A nanobody against the delta subunit of a methyl-viologen-reducing hydrogenase

The target, a Bacillota methyl-viologen-reducing hydrogenase delta subunit, had this sequence: MNNQNSFEPKLVVFCCENSGLLAAEQAGKMQLCYPDRVDLIKLPCAGKIDVIYFLKALEKGADGAILLACHQENCRFLKGNSRAGQRVVQVKKMLKEIGIEEERVGIYYIAGNMGHEFVEIVRGMYDKLREMGPNPGKVIK

The starting nanobody had this one: QVQLVESGGGLVQPGRSLRLSCAASGYEIENYFMAWYRQAPGKQRELVASINPFGRADYADSVKGRFTISRDNGKNTVYLQMNSLKPEDTAVYYCNVLDSDYWGQGTQVTVSS

In silico complex, binder last:
């Protein structure tokens, strides 16, 4: 008996051009596999992330959305990351207020040469979303 | 300011155990890959273990089955449990954000009769 109701999440990954995107390119060159329901969106840097980007991704049907940010920036990698991190905290608070699991969004830090680590983040987040189930926010309108 | 402070090293006999701690300040480790490296006298620094934000760990072949890396995000601390220590485990152990320039001062582990 084949149950077609098994859930496969949709994950949006915002990638900093100089870290997460390069790591994704390395994963591709290494022919590493990760789930195909993952949408990569380029950003010039993590500091350009906006709370609205996460909310729009979830509204458009994503089950989760994460930001892959640099940790080797000249600004001690913490300043740009701190602002981006604070914006993710803001999104989590907004999701909680409307009854959506805050764990559906997150931020993770990698360098551009970290192709294996890119796949580990994507798979780890995909598995977490599969356990959580579908994004209830798809019906918030 | 970013700081990584290792502790828990010491002199121990072969076969014994130690638990190293790495307390981080100035940033939150929760969303980073964290790692332990070691450097024996006259040798290059080598990766011992790493742990990803979801708790998945990887180990050098020389320590698999004996060492366990873990993290406590609430305490902003990474641990290395080292069991069945051997003389070849003698080194200065360093905590590090994986593939970054941020290093602690290190903690000495000496395994000797």
């Amino acid at each position: 008996m084949n149950n077609q109701n098994s859930f496969e999440p949709k994950l949006v990954v915002f990638c900093c051009e100089n870290s997460g995107l390069l790591a994704a390119e390395q994963a591709g060159k290494m022919q590493l596999c990760y789930p195909d329901r993952v949408d990569l969106i380029k950003l010039p840097c993590a500091g350009k992330i906006d709370v609205i980007y996460f909310l729009k991704a979830l509204e458009k049907g994503a089950d989760g959305a994460i930001l892959l940010a640099c940790h080797q920036e000249n600004c001690r990698f913490l300043k740009g990351n701190s602002r981006a991190g604070q914006r993710v905290v803001q999104v989590k608070k907004m999701l909680k207020e409307i009854g959506i699991e805050e764990e559906r969004v997150g931020i993770y830090y990698i360098a551009g040469n970290m192709g294996h680590e890119f796949v580990e983040i994507v798979r780890g987040m995909y598995d977490k979303l599969r356990e959580m189930g579908p994004n209830p926010g798809k019906v918030i309108k | 300011q970013v700081q990584l402070v290792e502790s828990g090293g010491g002199l121990v006999q072969p076969g014994r155990s130690l638990r190293l701690s790495c307390a981080a300040s100035g940033y939150e480790i929760e969303n980073y890959f964290m790692a332990w490296y070691r450097q024996a006298p006259g040798k290059q620094r080598e990766l011992v273990a790493s742990i990803n934000p979801f708790g998945r760990a990887d180990y050098a072949d020389s320590v698999k089955g004996r060492f366990t890396i873990s993290r406590d995000n609430g305490k902003n601390t990474v641990y290395l449990q080292m069991n069945s220590l051997k003389p070849e485990d003698t080194a200065v152990y360093y905590c590090n954000v994986l593939d970054s320039d941020y290093w602690g001062q290190g903690t000495q582990v000496t395994v000797s009769s």

The site combined a target strand, I107 to I110, with a helical face running from acidic E117 and E120 through I121, G124 and M125 to K128. Target H71, E73 and M114 lay alongside. Numbering is sequential along each chain. Every structure and outcome here was computed by a model, and none has been verified by measurement.

1. The first round tried F54->Y/L98->A. Binder F54, in CDR2, lay against target Y108, I121, G124 and M125, while CDR3's L98 touched target M114 and E117. As far as predicted binding went, the pair was severely detrimental. The model could not place the variant reliably. Perhaps the hydroxyl suited that greasy patch poorly, or alanine left a gap.

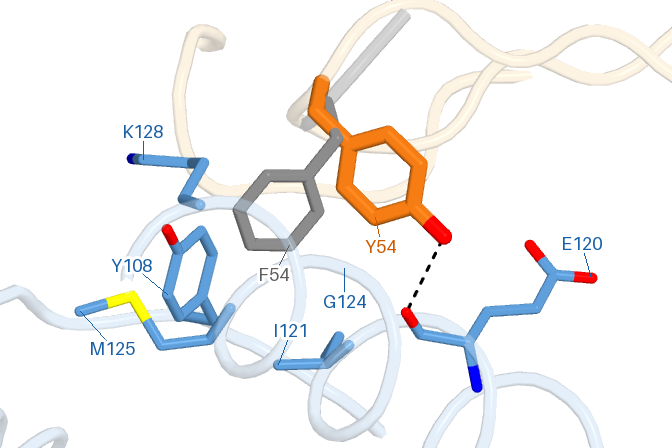
F54->Y with target Y108, I121, G124 and M125, showing the old side chain in gray, the new in orange and the target's residues in blue. Only one of the repeated predictions is pictured each time, with dashes for its possible hydrogen bonds; a bond that most other predictions lack is treated as absent in the text.

2. Next came G26->L/F33->W, both in CDR1. G26 had no lasting contact, whereas F33 rested on target I110, M114, E117, E120 and I121. Once these were introduced, the modelled interaction weakened sharply. No dependable pose emerged. Tryptophan may have been too bulky, or losing glycine may have strained the loop.

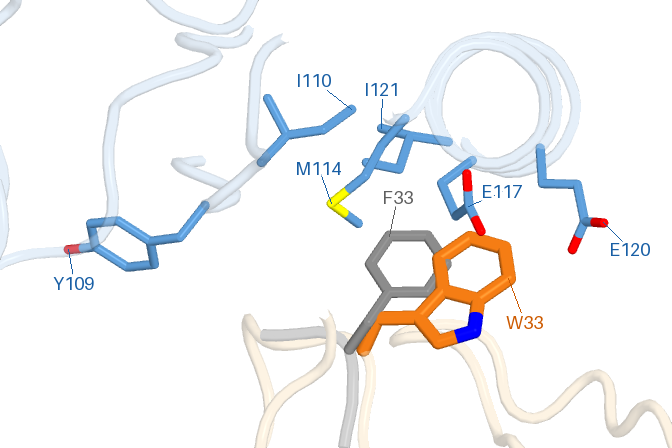
F33->W with target I110, M114, E117, E120 and I121.

3. P53->D/R56->I altered CDR2, where P53 touched target Y108 and R56 formed a salt bridge with target E120. The prediction marked this as strongly affinity-reducing. The pose became uncertain, plausibly because the swaps removed a positive charge and added a negative one near an acidic helix.

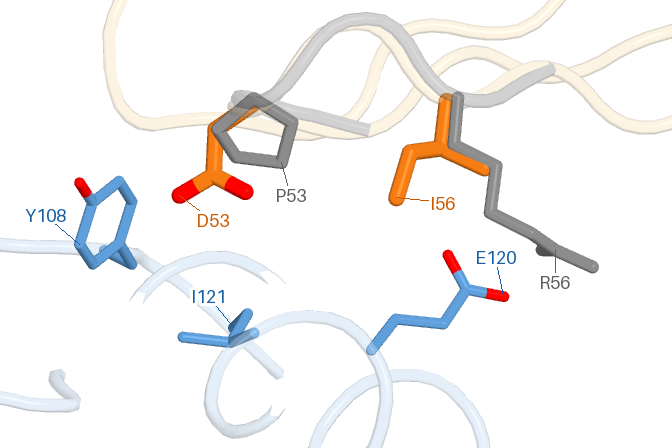
P53->D/R56->I laid onto the earlier pose, with target Y108, E120 and I121.

4. Y32->R/P53->E replaced a CDR1 ring lying on target H71, F77 and Y109, and the proline beside target Y108. Against the current lead, still the starting design, the predicted advantage went heavily to the lead. The variant found no settled position. Flexible, charged side chains probably substituted poorly for rings on these aromatic surfaces.

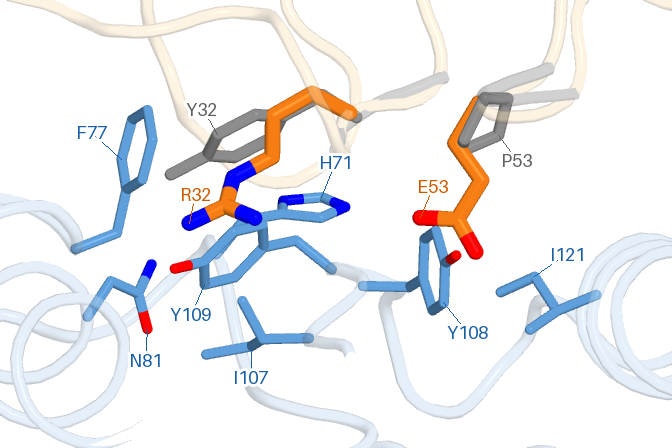
Y32->R/P53->E laid onto the earlier pose, with target H71, F77, Y108 and Y109.

5. F54->Y/Y102->W revisited the ring over target I121 and G124 and changed a CDR3 residue with no consistent contact. For this binder, the pair was expected to hinder binding greatly. Again no trustworthy pose appeared. With Y102 off the interface, suspicion fell on the hydroxyl at 54, though it was never tested alone.

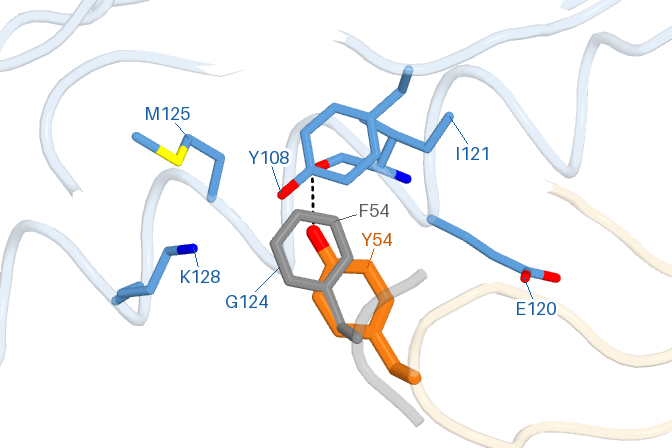
F54->Y with target Y108, I121, G124 and M125.

6. Y32->I/L98->W changed the residues lying on target H71, F77 and Y109 and on target M114 and E117, respectively. Predicted affinity was badly compromised. The model could not settle on a complex. Isoleucine lacks tyrosine's flat face, and tryptophan may have crowded the helix.

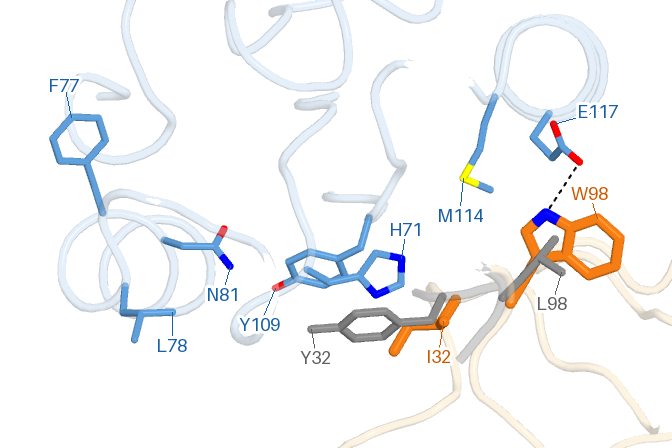
Y32->I/L98->W with target H71, F77, Y109, M114 and E117.

7. Y32->R/F54->Y altered the rings that met target Y109 and Y108, on opposite sides of the strand. For computed binding, this was highly detrimental. No reliable pose remained, possibly because two packing sites were disturbed at once.

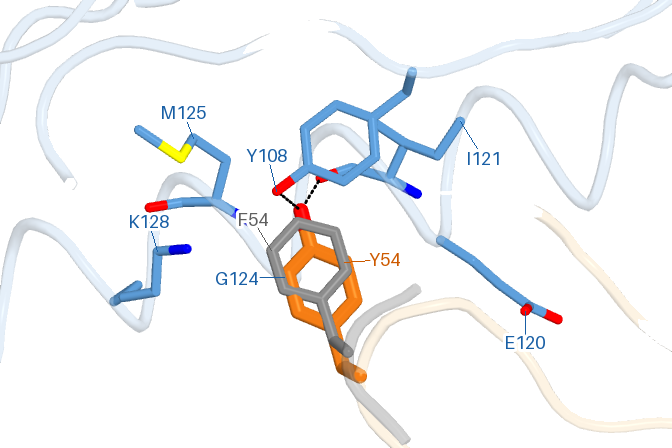
F54->Y with target Y108, I121, G124 and M125.

8. F33->L/L98->Q changed two neighbors of target M114 and E117, of which F33 also reached target I110, E120 and I121. With these in place, the predicted interaction weakened. L33 kept only E117, and Q98 made a backbone hydrogen bond to target H71. Binder F54 gained target K128, but hydrogen bonds from binder N52 to target E120 and binder D99 to target N113 disappeared. Leucine probably covered too little of the ring's footprint.

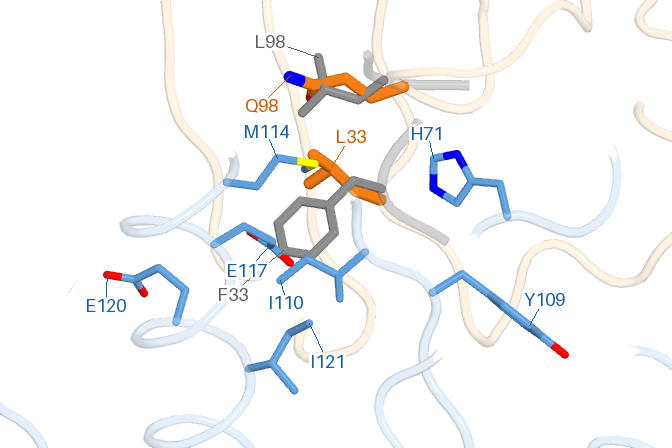
F33->L/L98->Q with target H71, I110, M114, E117, E120 and I121.

9. Y32->S/F54->Y shortened the side chain on target H71, F77 and Y109 and added a hydroxyl to the one over target G124. The model classed the pair as affinity-reducing. Its placement was unreliable, and serine presumably could not replace the lost aromatic surface.

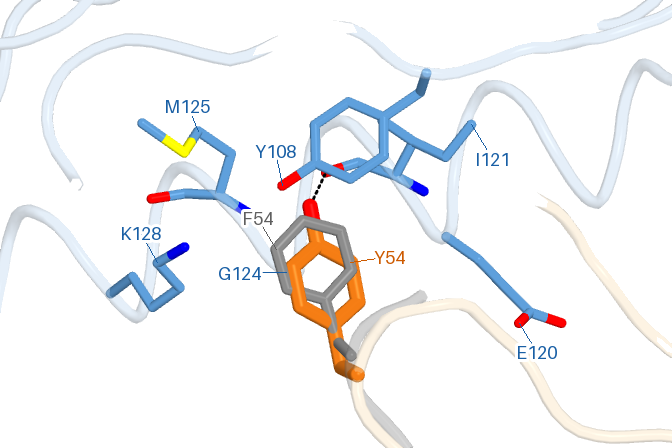
F54->Y with target Y108, I121, G124 and M125.

10. F54->Q/S100->T changed the ring on target Y108, I121, G124 and M125, and a CDR3 serine that grazed target H71. In predicted binding, the current lead won by a wide margin. No convincing pose formed. A polar amide on that nonpolar patch seemed the likelier culprit.

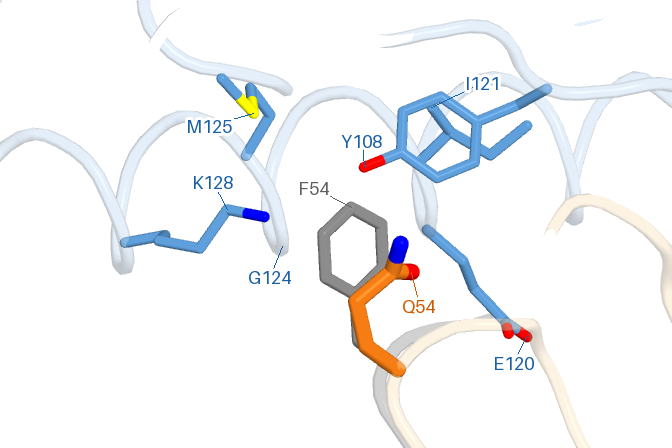
F54->Q laid onto the earlier pose, with target Y108, I121, G124 and M125.

11. In N31->E/D58->R, CDR1's N31 lay along target I107, Y108 and Y109, sharing a backbone hydrogen bond with Y109. Binder D58 sat near the like charge of target E120. The pair was predicted to help binding, and became the current lead. E31 kept the backbone bond but lost Y108. R58 formed a salt bridge with E120, while binder R56 gave up its own and F33 lost target M114. Turning repulsion into attraction was the likely benefit, although neither swap was isolated.

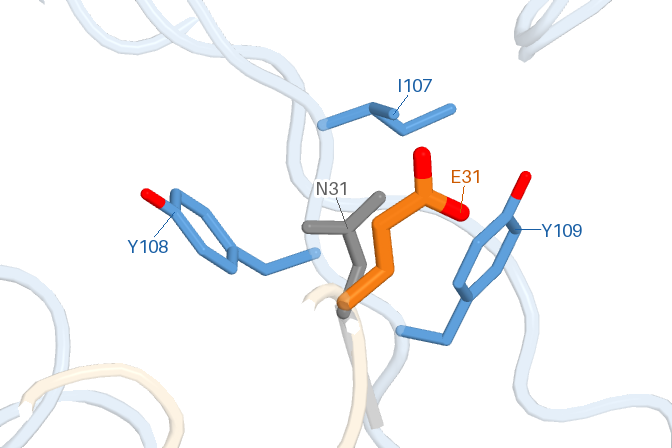
N31->E with target I107, Y108 and Y109.

12. On that new lead came G26->A/L98->G. G26 now brushed target G80, and L98 rested on target E117. Expected affinity was compromised. A26 held no steady contact, and G98 made a backbone hydrogen bond to target H71. That bond apparently could not offset the lost side chain, or the change at 26.

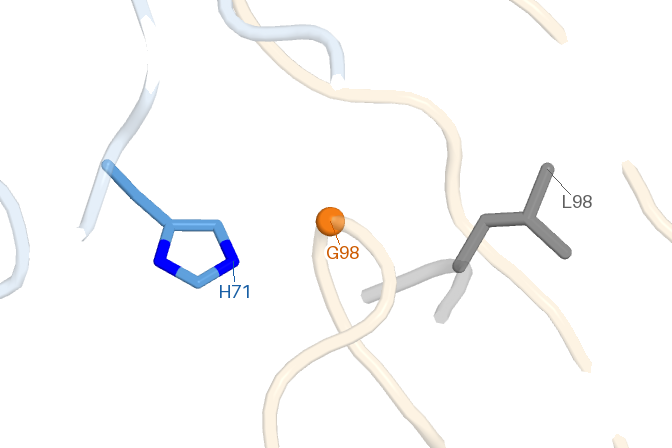
L98->G near target H71, with the old binder laid onto the new pose.

13. F33->L/P53->L replaced the ring on target I110, E117, E120 and I121 and the proline on target Y108. For modelled binding, this was very detrimental. The pose was no longer dependable. Both swaps were hydrophobic, suggesting that shape mattered as well as greasiness.

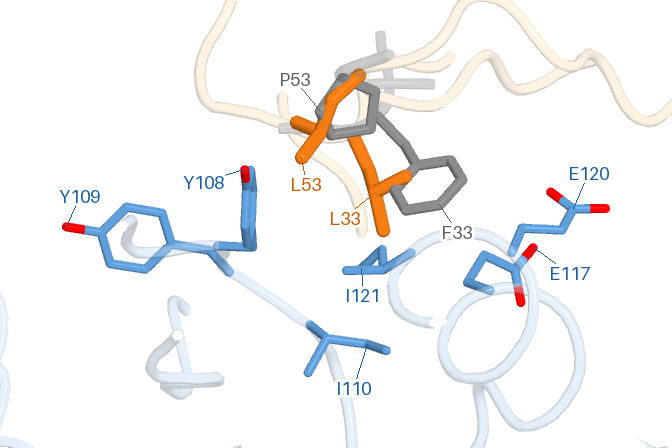
F33->L/P53->L with target Y108, I110, E117, E120 and I121.

14. E30->I/D99->G changed two acids. CDR1's E30 skimmed target Y108, and CDR3's D99 now only skimmed target H71, A111, N113 and M114. Once they were swapped, the predicted interaction strengthened, and this became the current lead. I30 made no stable contact, G99 lost N113, and binder L98 regained target M114. These small shifts hardly explained the gain, though shedding negative charge may have suited the acidic site.

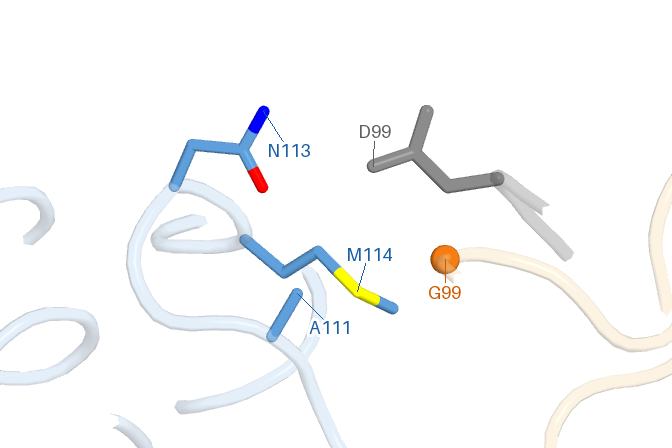
D99->G with target A111, N113 and M114.

15. F54->G/S100->G removed the ring on target Y108, I121, G124 and M125, and a serine now resting on target H71 and F77. The computed verdict was strongly affinity-reducing. The model lost a definite pose, probably because glycine left the hydrophobic patch uncovered and loosened the loops.

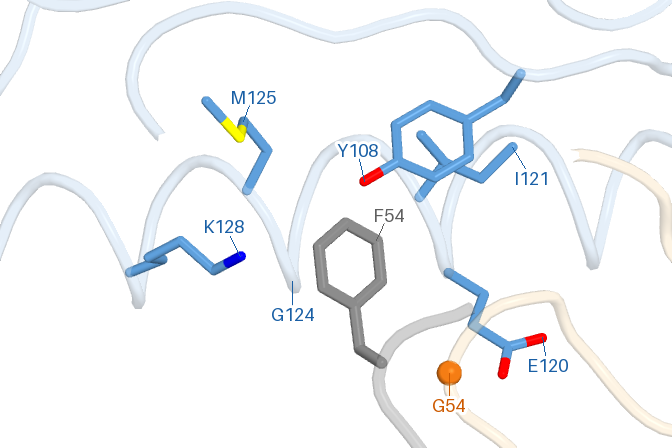
F54->G with target Y108, I121, G124 and M125.

16. In L98->K/Y102->N, L98 lay on target M114 and E117, and Y102 now lay on target F77 and L78. Against the current lead, the predicted advantage went to the variant, which took its place. K98 formed a salt bridge with E117 and a backbone hydrogen bond to target H71, while N102 just brushed target E73. Glutamine and glycine had made that hydrogen bond in losing variants, so the charge was the likelier help, though N102 may have contributed.

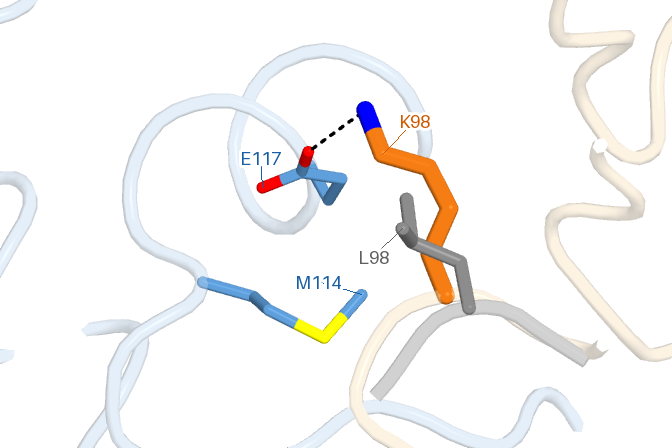
L98->K with target M114 and E117.

The best design carried E30->I/N31->E/D58->R/L98->K/D99->G/Y102->N. It was predicted to bind far better than the start, with a confidently modelled interface.

Its sequence was: QVQLVESGGGLVQPGRSLRLSCAASGYEIIEYFMAWYRQAPGKQRELVASINPFGRARYADSVKGRFTISRDNGKNTVYLQMNSLKPEDTAVYYCNVKGSDNWGQGTQVTVSS

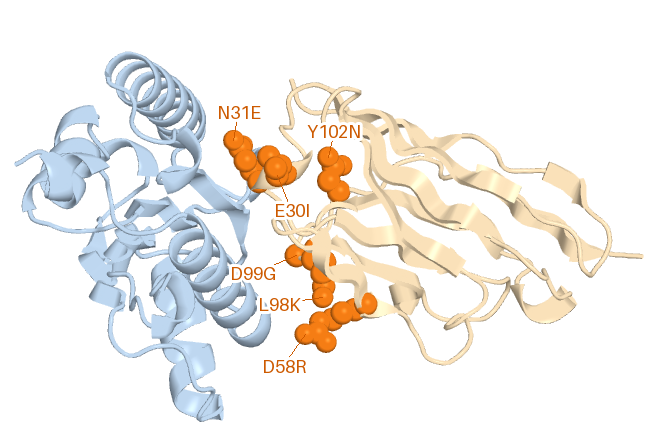
The whole final complex, with the target pale blue, the binder pale orange and side chains differing from the start as orange spheres.

The predictions favored a preserved ring-rich core in the binder: F54 on the target's Y108, I121, G124 and M125 patch, F33 over target I110 and I121, Y32 against target H71 and Y109, and P53 on target Y108. Binder position 31 held target Y109 through its backbone, and binder N52 and S100 hydrogen-bonded to target E120 and E73. Around that core, the model preferred positive side chains at 58 and 98, facing target E120 and E117, and fewer acids nearby. It disfavored every variant that replaced 32, 33, 53 or 54, even with a similar residue. Since all swaps came in pairs, these preferences remain inferences about the individual positions.